Q: The target is a bacterial alkylhydroperoxidase: MSTRVNHFKVTPALVKSLSELSMATGNTSIAPTLKHLIDIRVSQLNGCTFCLDMHTKEAKIDGERELRIYHLSAWRESPLFSAREKAALAFAEALTRINEHGVSDALYRSLAEHFSETEIAELNFVIAVINTWNRLQITSRAVPGSMDAAYGLNKANLE

The starting nanobody, numbered sequentially along its chain, is: QVQLVESGGGLVQPGGSLRLSCAASGFKPNTLLMTWVRQAPGKGPEWIATIYRKGHTAYDDSTKGRFTISRDNAKNTLYLQMTSLKPEDTALYYCAKITGLEGLGLELLLNYRGPGTQVTVSS

Predicted starting complex, target first:
């Protein structure tokens, strides 16, 4: 195991604040199913194996189809995702790779077809929060699955 | 705002049984899970059992087979049925309502709980 910084130990007040924001994003109009997809996809893009492992198990325990999770890395071509889900996933990718093209007018119009102004703002926070956690966990080299017992994730049957 | 109130604790002899209740009120946010946590004097918090929104349950190994988590959605009430109680089960028991796993830890759970109900197991 790496001897890298443990944010939970050395900056507990900052982690607490971020955790509170995370909980707030779970208490929005964004459906848990959609939030799981966003959390997984952003973690794939950033290469955060701790977060990818945790959110995949979370989604499965919350009833997500395994095949949808398997298709998520190729969501644009998959018929398993709705137009609304695809709009949200496109937004998540654009914000994660924000240096590449920003958020185009075409993308924003697509969002507005499926989401209210409030929901677009809530999605932005969901995406920002998972990107933030990815950065912390990658920096610390958090070990995938290390929190499974504490979260009850060992019941996901994905070992 | 959601309020949580635990009840059903008390003094019981080893081998006895208790059913703890957790009444929830207020808004019904996108709850991912509800959980029971206990804390004995001089010890840190200990996770006991979790029930997810879709009904999946998980238990800590120390109480598996003796404790059962359940809920009644019509009454907005979470339960912990405890059997074969031992002196080491003596603790203040809390329920908590959580909307996501990111950054969740036992210390954070104490911020999303009720006041707790005392369980004391002694002969």
């Amino acid at each position: 195991m790496s001897t890298r910084v443990n944010h939970f130990k050395v900056t507990p007040a900052l982690v607490k604040s971020l955790s509170e924001l995370s909980m707030a994003t779970g208490n929005t109009s964004i459906a848990p199913t959609l939030k799981h997809l966003i959390d997984i996809r952003v973690s794939q893009l950033n290469g955060c194996t701790f977060c990818l492992d945790m959110h995949t198990k979370e989604a499965k325990i919350d009833g997500e189809r395994e095949l949808r999770i398997y298709h998520l890395s190729a969501w644009r071509e998959s018929p398993l995702f709705s137009a609304r889900e695809k709009a949200a996933l496109a937004f998540a990718e654009a914000l994660t790779r924000i240096n590449e093209h920003g958020v185009s007018d075409a993308l924003y119009r697509s969002l507005a077809e499926h989401f209210s102004e409030t929901e677009i703002a809530e999605l932005n926070f969901v995406i920002a929060v998972i990107n933030t956690w990815n950065r912390l966990q990658i920096t610390s080299r958090a070990v995938p699955g290390s929190m499974d017992a504490a979260y009850g994730l060992n019941k996901a049957n994905l070992e | 705002q959601v309020q949580l109130v635990e009840s059903g604790g008390g003094l019981v002899q080893p081998g006895g049984s208790l059913r703890l209740s957790c009444a929830a009120s207020g808004f019904k946010p996108n709850t991912l899970l509800m959980t029971w946590v206990r804390q004995a004097p001089g010890k840190g918090p200990e996770w006991i059992a979790t029930i997810y929104r879709k009904g999946h349950t998980a238990y800590d190994d120390s109480t598996k087979g003796r404790f059962t988590i359940s809920r009644d959605n019509a009454k907005n009430t979470l339960y912990l049925q405890m059997t074969s109680l031992k002196p080491e089960d003596t603790a203040l028991y809390y329920c908590a309502k959580i909307t996501g796993l990111e950054g969740l830890g036992l210390e954070l759970l104490l911020n999303y709980r009720g006041p707790g109900t005392q369980v004391t197991v002694s002969s």

A: All structures here, and all verdicts on whether binding rises, falls or holds, are computed rather than measured.

Q: The first trial is T to I at position 57, in the binder's CDR2. Does it weaken binding, as my colleague thinks?

A: No, predicted binding is stronger, and this variant becomes the working design. Threonine and isoleucine both only graze the target's K155. The mutation keeps a branched side chain and makes it more hydrophobic, but the contacts do not explain the gain.

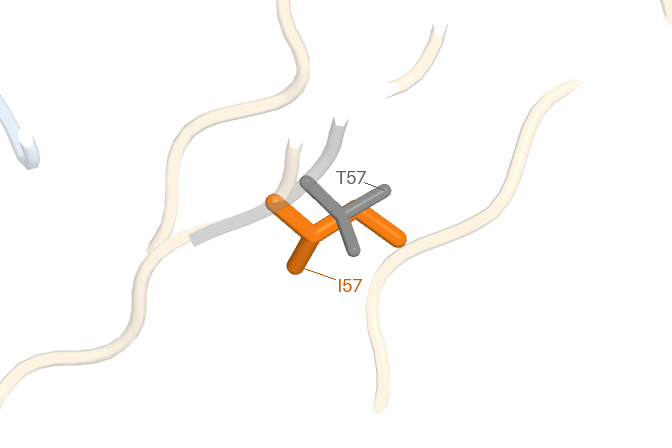
T to I at position 57, with the old side chain gray and the new one orange; target residues, blue in close-ups, are too distant to appear here. Throughout, dashed lines are the polar contacts of just the one model drawn; a bond that most other predictions lack is treated as absent in the text.

Q: Can I order T to G at position 99, in CDR3, without worrying about losing binding?

A: No, binding is expected to drop, so T99 stays. Threonine hydrogen-bonds to the backbone of the target's M23 and rests against G26, while glycine keeps only a faint touch with G26. Losing that hold, and perhaps loosening the loop, probably accounts for the decline.

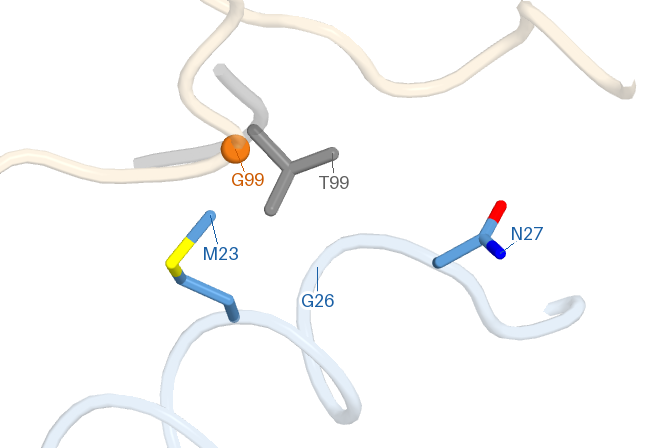
T to G at position 99, with target residues M23, G26 and N27.

Q: Would you keep or drop L to I at position 101, in CDR3?

A: Drop it; predicted binding suffers badly. Leucine nestles among the target's M54, E58, Y151 and L153, and its backbone hydrogen-bonds to E58. With isoleucine, the binder cannot be placed reliably on the target. The two side chains are the same size, which suggests that the position of the branch matters.

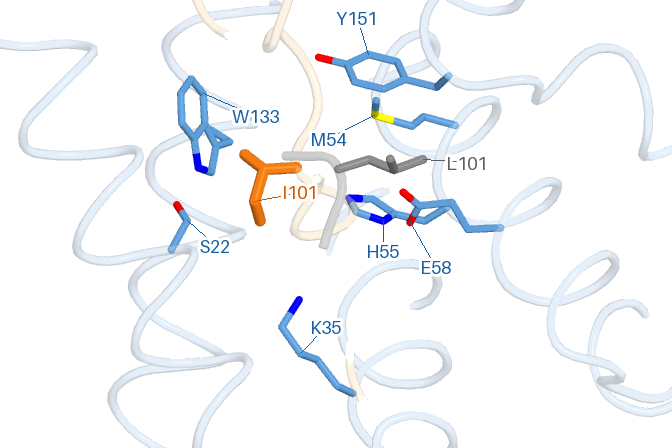
L to I at position 101, with target residues including M54, E58 and Y151.

Q: How does L to D at position 101 affect recognition of the target?

A: Modelled recognition suffers greatly, and no trustworthy bound arrangement emerges. Aspartate would remove leucine's hydrophobic surface and bring a negative charge near the target's E58, either of which could be costly.

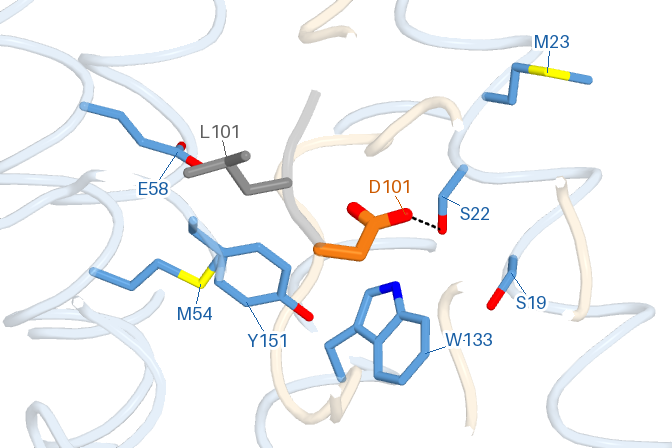
L to D at position 101, with target residues including M54, E58 and W133.

Q: L to R at position 32, in CDR1: keep or toss?

A: Toss; computed binding is far worse. Leucine lies against the target's E58 and D62. Arginine might seem a natural partner for those acids, yet it leaves the binder without a convincing placement. There may be too little room for so long a side chain.

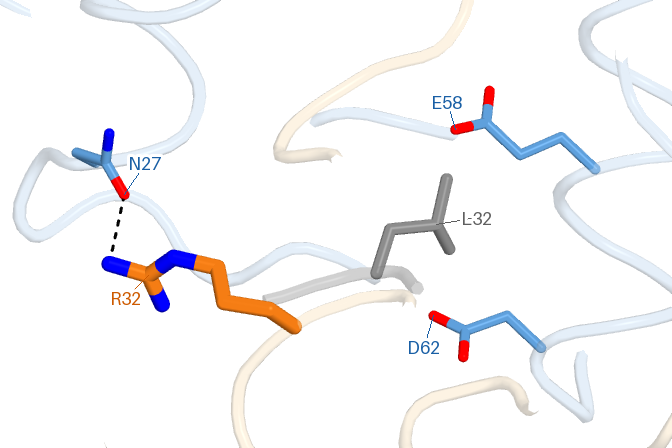
L to R at position 32, with target residues N27, E58 and D62.

Q: My colleague expects poorer binding from N to A at position 111, in CDR3. Do you agree?

A: Yes, it is predicted to be much poorer. Asparagine only brushes the target's K16 and E20, yet with alanine the complex cannot be modelled with confidence. Such light contacts do not explain the loss; asparagine may help shape the loop.

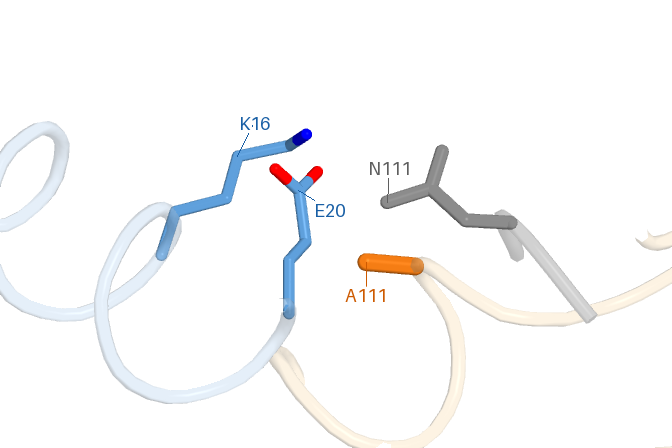
N to A at position 111, with target residues K16 and E20.

Q: Could I order L to Y at position 101 and count on retaining binding?

A: No, expect a steep fall. Leucine's fit among the target's M54, E58, Y151 and L153 gives way to no dependable complex, perhaps because tyrosine is too bulky. Together with isoleucine and aspartate, this suggests a site selective for both shape and chemistry.

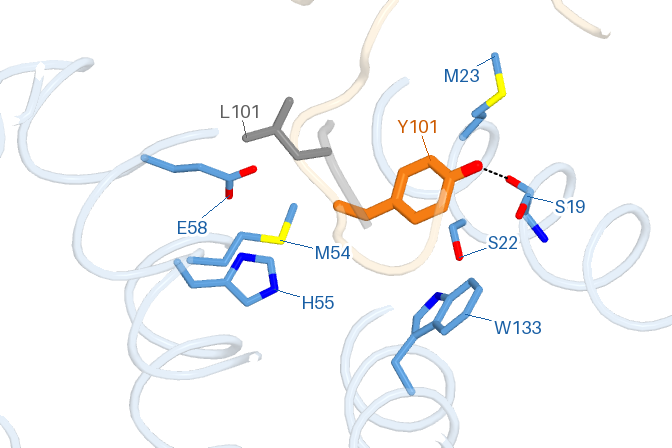
L to Y at position 101, with target residues including M54, H55, E58 and W133.

Q: Would you keep the variant with N to G at position 111?

A: Drop it; predicted binding is far weaker. As with alanine, the binder's position becomes uncertain, although asparagine hardly reaches the target's K16 and E20. A structural role for N111 again seems plausible.

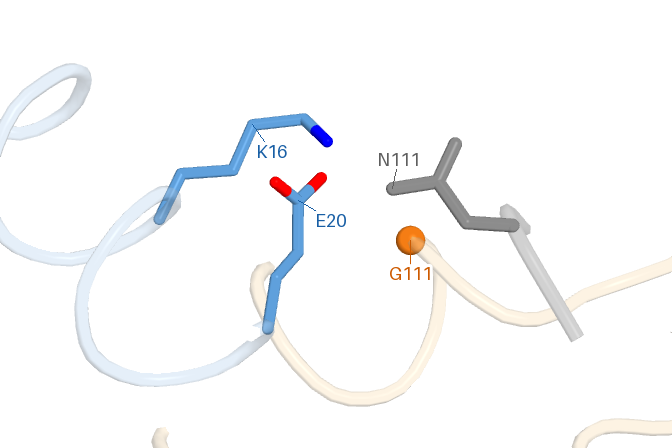
N to G at position 111, with target residues K16 and E20.

Q: What does K to H at position 54, in CDR2, do to recognition?

A: Recognition declines sharply in the prediction, so K54 stays. Lysine leans on the target's D62. Histidine keeps that contact and adds hydrogen bonds to D62's side chain and backbone. Elsewhere, however, the binder's N30 loses a hydrogen bond to the backbone of the target's I30, and the binder's L32 parts from D62. The local gains may come at CDR1's expense.

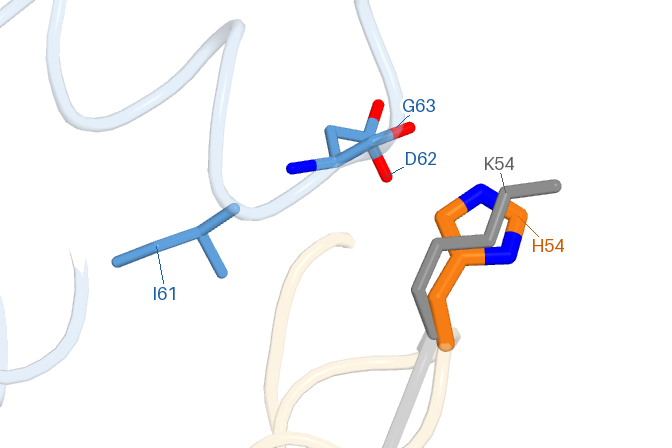
K to H at position 54, with target residues I61, D62 and G63.

Q: G to S at position 100, in CDR3: keep or toss, binding-wise?

A: Keep; computed binding improves, and S100 joins I57 in the working design. Glycine only skims the target's M23 and E58, whereas serine settles against S22 and M23. Its neighbours gain too: T99 meets the target's N27, and the backbones of L101 and E102 hydrogen-bond to the target's Y151 and S19, respectively. The binder's N30 loses its contacts with the target's T28, I30 and P32, but a better-seated CDR3 appears to outweigh that.

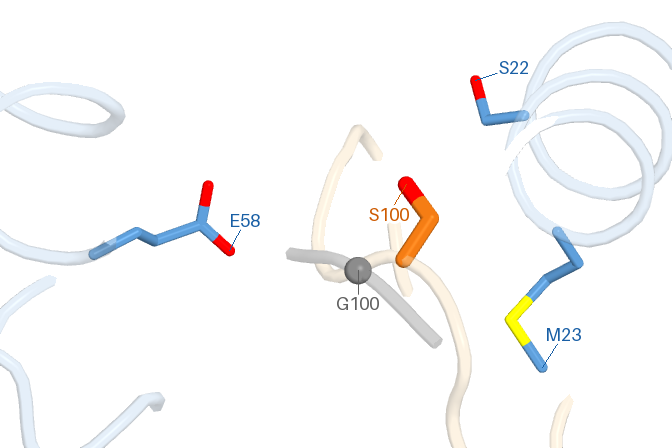
G to S at position 100, with target residues S22, M23 and E58.

Q: Is it true, as my colleague suspects, that H to V at position 56, in CDR2, weakens binding?

A: No, the variant is predicted to bind more strongly, and V56 enters the working design. Both side chains sit against the target's I61 and K155, so the contacts alone give no explanation. Compact, nonpolar valine may better suit I61 and the hydrocarbon stretch of K155.

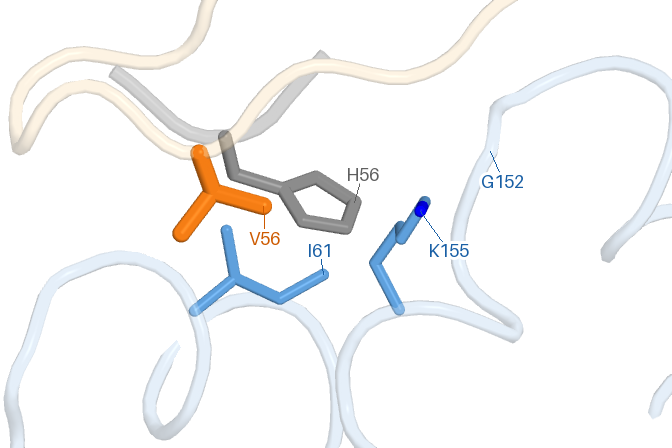
H to V at position 56, with target residues I61, G152 and K155.

Q: Is E to V at position 102, in CDR3, safe to order?

A: No, modelled binding drops. Glutamate hydrogen-bonds to the target's S22 and H55, lies against H55 and W133, and bonds to S19 through its backbone, though it sits near the like-charged D39. Valine retains only W133 and makes a backbone hydrogen bond to the target's Y151. The binder also shifts, gaining CDR1 contacts while R53 and S100 lose packing. Glutamate's polar bonds seem worth the possible repulsion, and E102 stays.

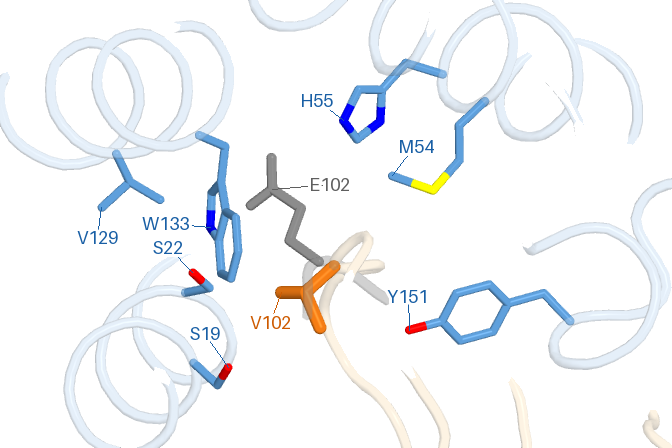
E to V at position 102, with target residues including S22, H55, W133 and Y151.

Q: Would you keep or drop S to E at position 100?

A: Drop it; predicted binding suffers. Glutamate preserves serine's contacts with the target's S22 and M23 and adds a salt bridge to K35, but it approaches the acidic D39 and E58. The binder's E102, though no longer close to D39, loses its hydrogen bonds to S19 and S22. Repulsion and a disturbed neighbour probably outweigh the salt bridge.

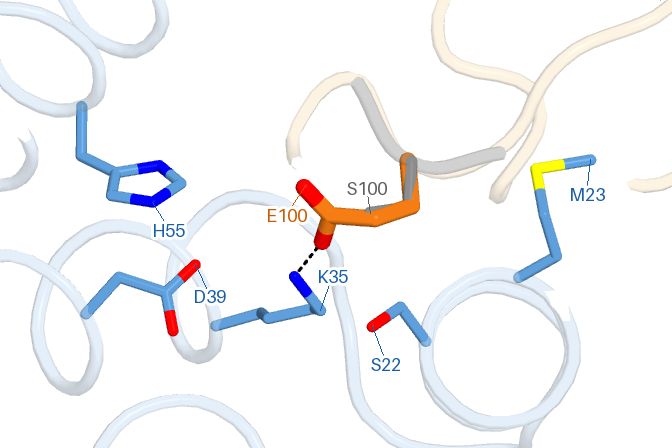
S to E at position 100, with target residues including S22, M23, K35 and D39.

Q: Can you help me understand how N to Q at position 111 affects recognition?

A: Computed recognition suffers, so N111 stays. The longer glutamine makes fuller contact with the target's K16, but the binder's E102 loses its hydrogen bond to the target's S22. The setback is smaller than those of alanine and glycine on the earlier working design, so the amide may help, with its reach also mattering.

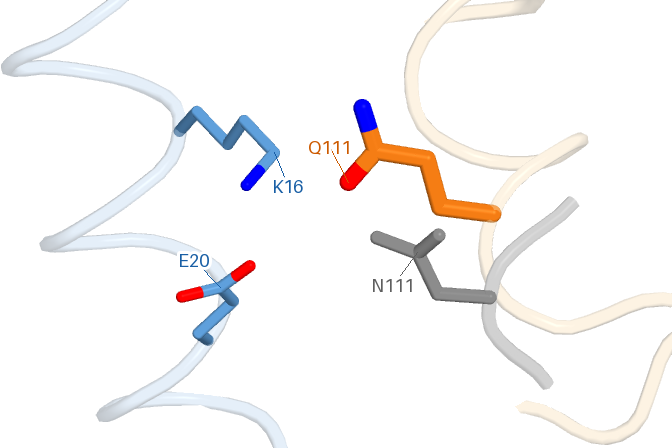
N to Q at position 111, with target residues K16 and E20.

Q: L to W at position 104, in CDR3: keep or toss?

A: Toss; predicted binding worsens greatly. Tryptophan retains leucine's backbone hydrogen bond to the target's Y151 and adds packing there. The binder's A58, T99 and L101 also gain contacts with the target's G152, M23 and M54, respectively. However, its R53 loses packing against the target's D62, and its E102 loses the bonds to S19 and S22. Fitting the large ring may displace more valuable interactions.

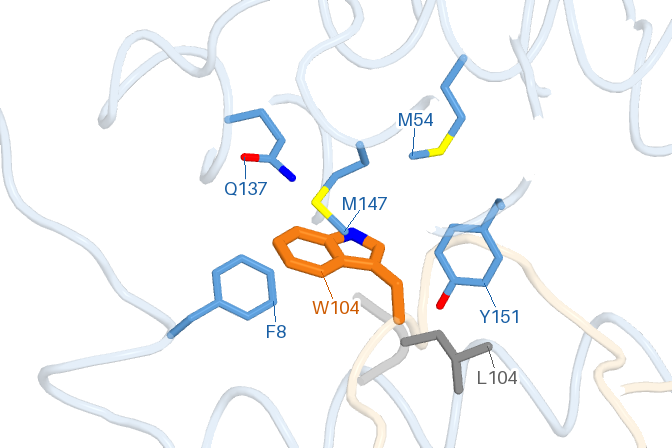
L to W at position 104, with target residues including F8, M54 and Y151.

Q: My colleague thinks L to F at position 104 gives poorer binding. Is that so?

A: Yes, far poorer in the prediction. Phenylalanine presses against the target's Y151 but gives up the backbone hydrogen bond to it. The binder's A58 gains contact with the target's G152, while E102 again loses its bonds to the target's S19 and S22. Added packing seems a poor exchange for them.

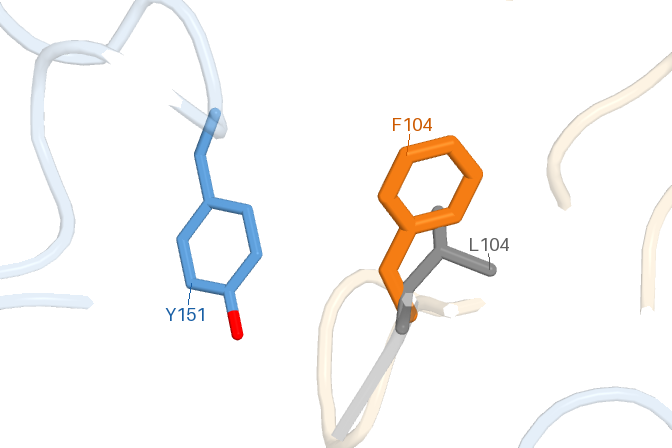
L to F at position 104, with target residue Y151.

Q: Can I order L to V at position 104 without risking binding?

A: No, binding is expected to fall, though less than with the aromatic rings, so L104 stays. Valine trades the backbone bond to the target's Y151 for contact with M23. The binder's S100 loses its own contact with M23, and E102 loses its bond to the target's S22. Smaller and larger replacements alike appear to unsettle the loop.

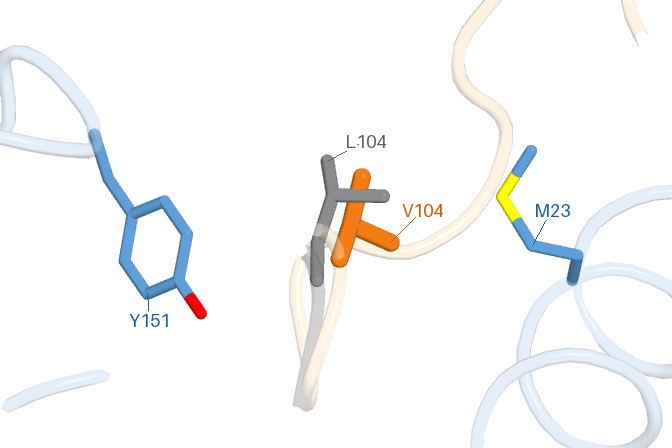
L to V at position 104, with target residues M23 and Y151.

Q: Which design ranks best overall?

A: The one combining T to I at position 57, G to S at position 100 and H to V at position 56. Its predicted binding is far better than the starting design's, and its interface is modelled with confidence.

Its sequence is: QVQLVESGGGLVQPGGSLRLSCAASGFKPNTLLMTWVRQAPGKGPEWIATIYRKGVIAYDDSTKGRFTISRDNAKNTLYLQMTSLKPEDTALYYCAKITSLEGLGLELLLNYRGPGTQVTVSS

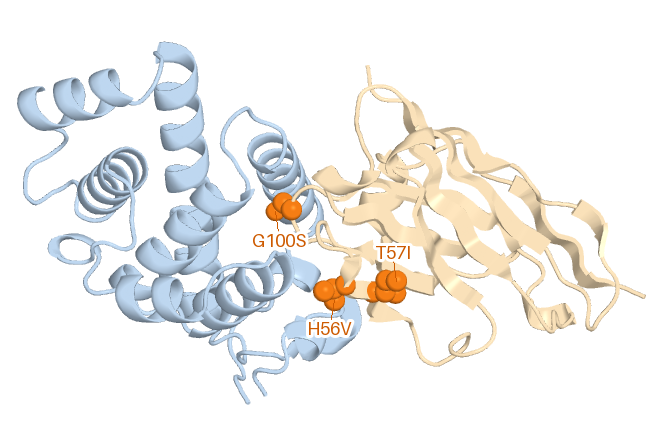
The whole final complex, with the target pale blue, the binder pale orange and the side chains that differ from the start as orange spheres.

Q: What does this target want from a binder?

A: The predictions favor a closely fitted CDR3 against a mostly helical site. They prefer threonine at binder position 99, bonding to the backbone of the target's M23; a small serine at 100, against S22 and M23; and leucine at 101, among E58, Y151 and L153. Glutamate at 102 supplies hydrogen bonds to the target's S19, S22 and H55, and loss of the S22 bond recurs in poorer variants. Leucine at 104 and asparagine at 111 may support this arrangement.

In CDR2, the favored design sets Y52 and a nonpolar V56 against the target's I61, and basic R53 and K54 against its D62. Isoleucine is preferred at 57, for no reason the contacts reveal.

The predictions argue against replacing L101, shrinking T99 or N111, or introducing arginine at 32, histidine at 54, glutamate at 100 or an aromatic ring at 104. Judge any new contact by what it costs elsewhere, especially around the binder's E102.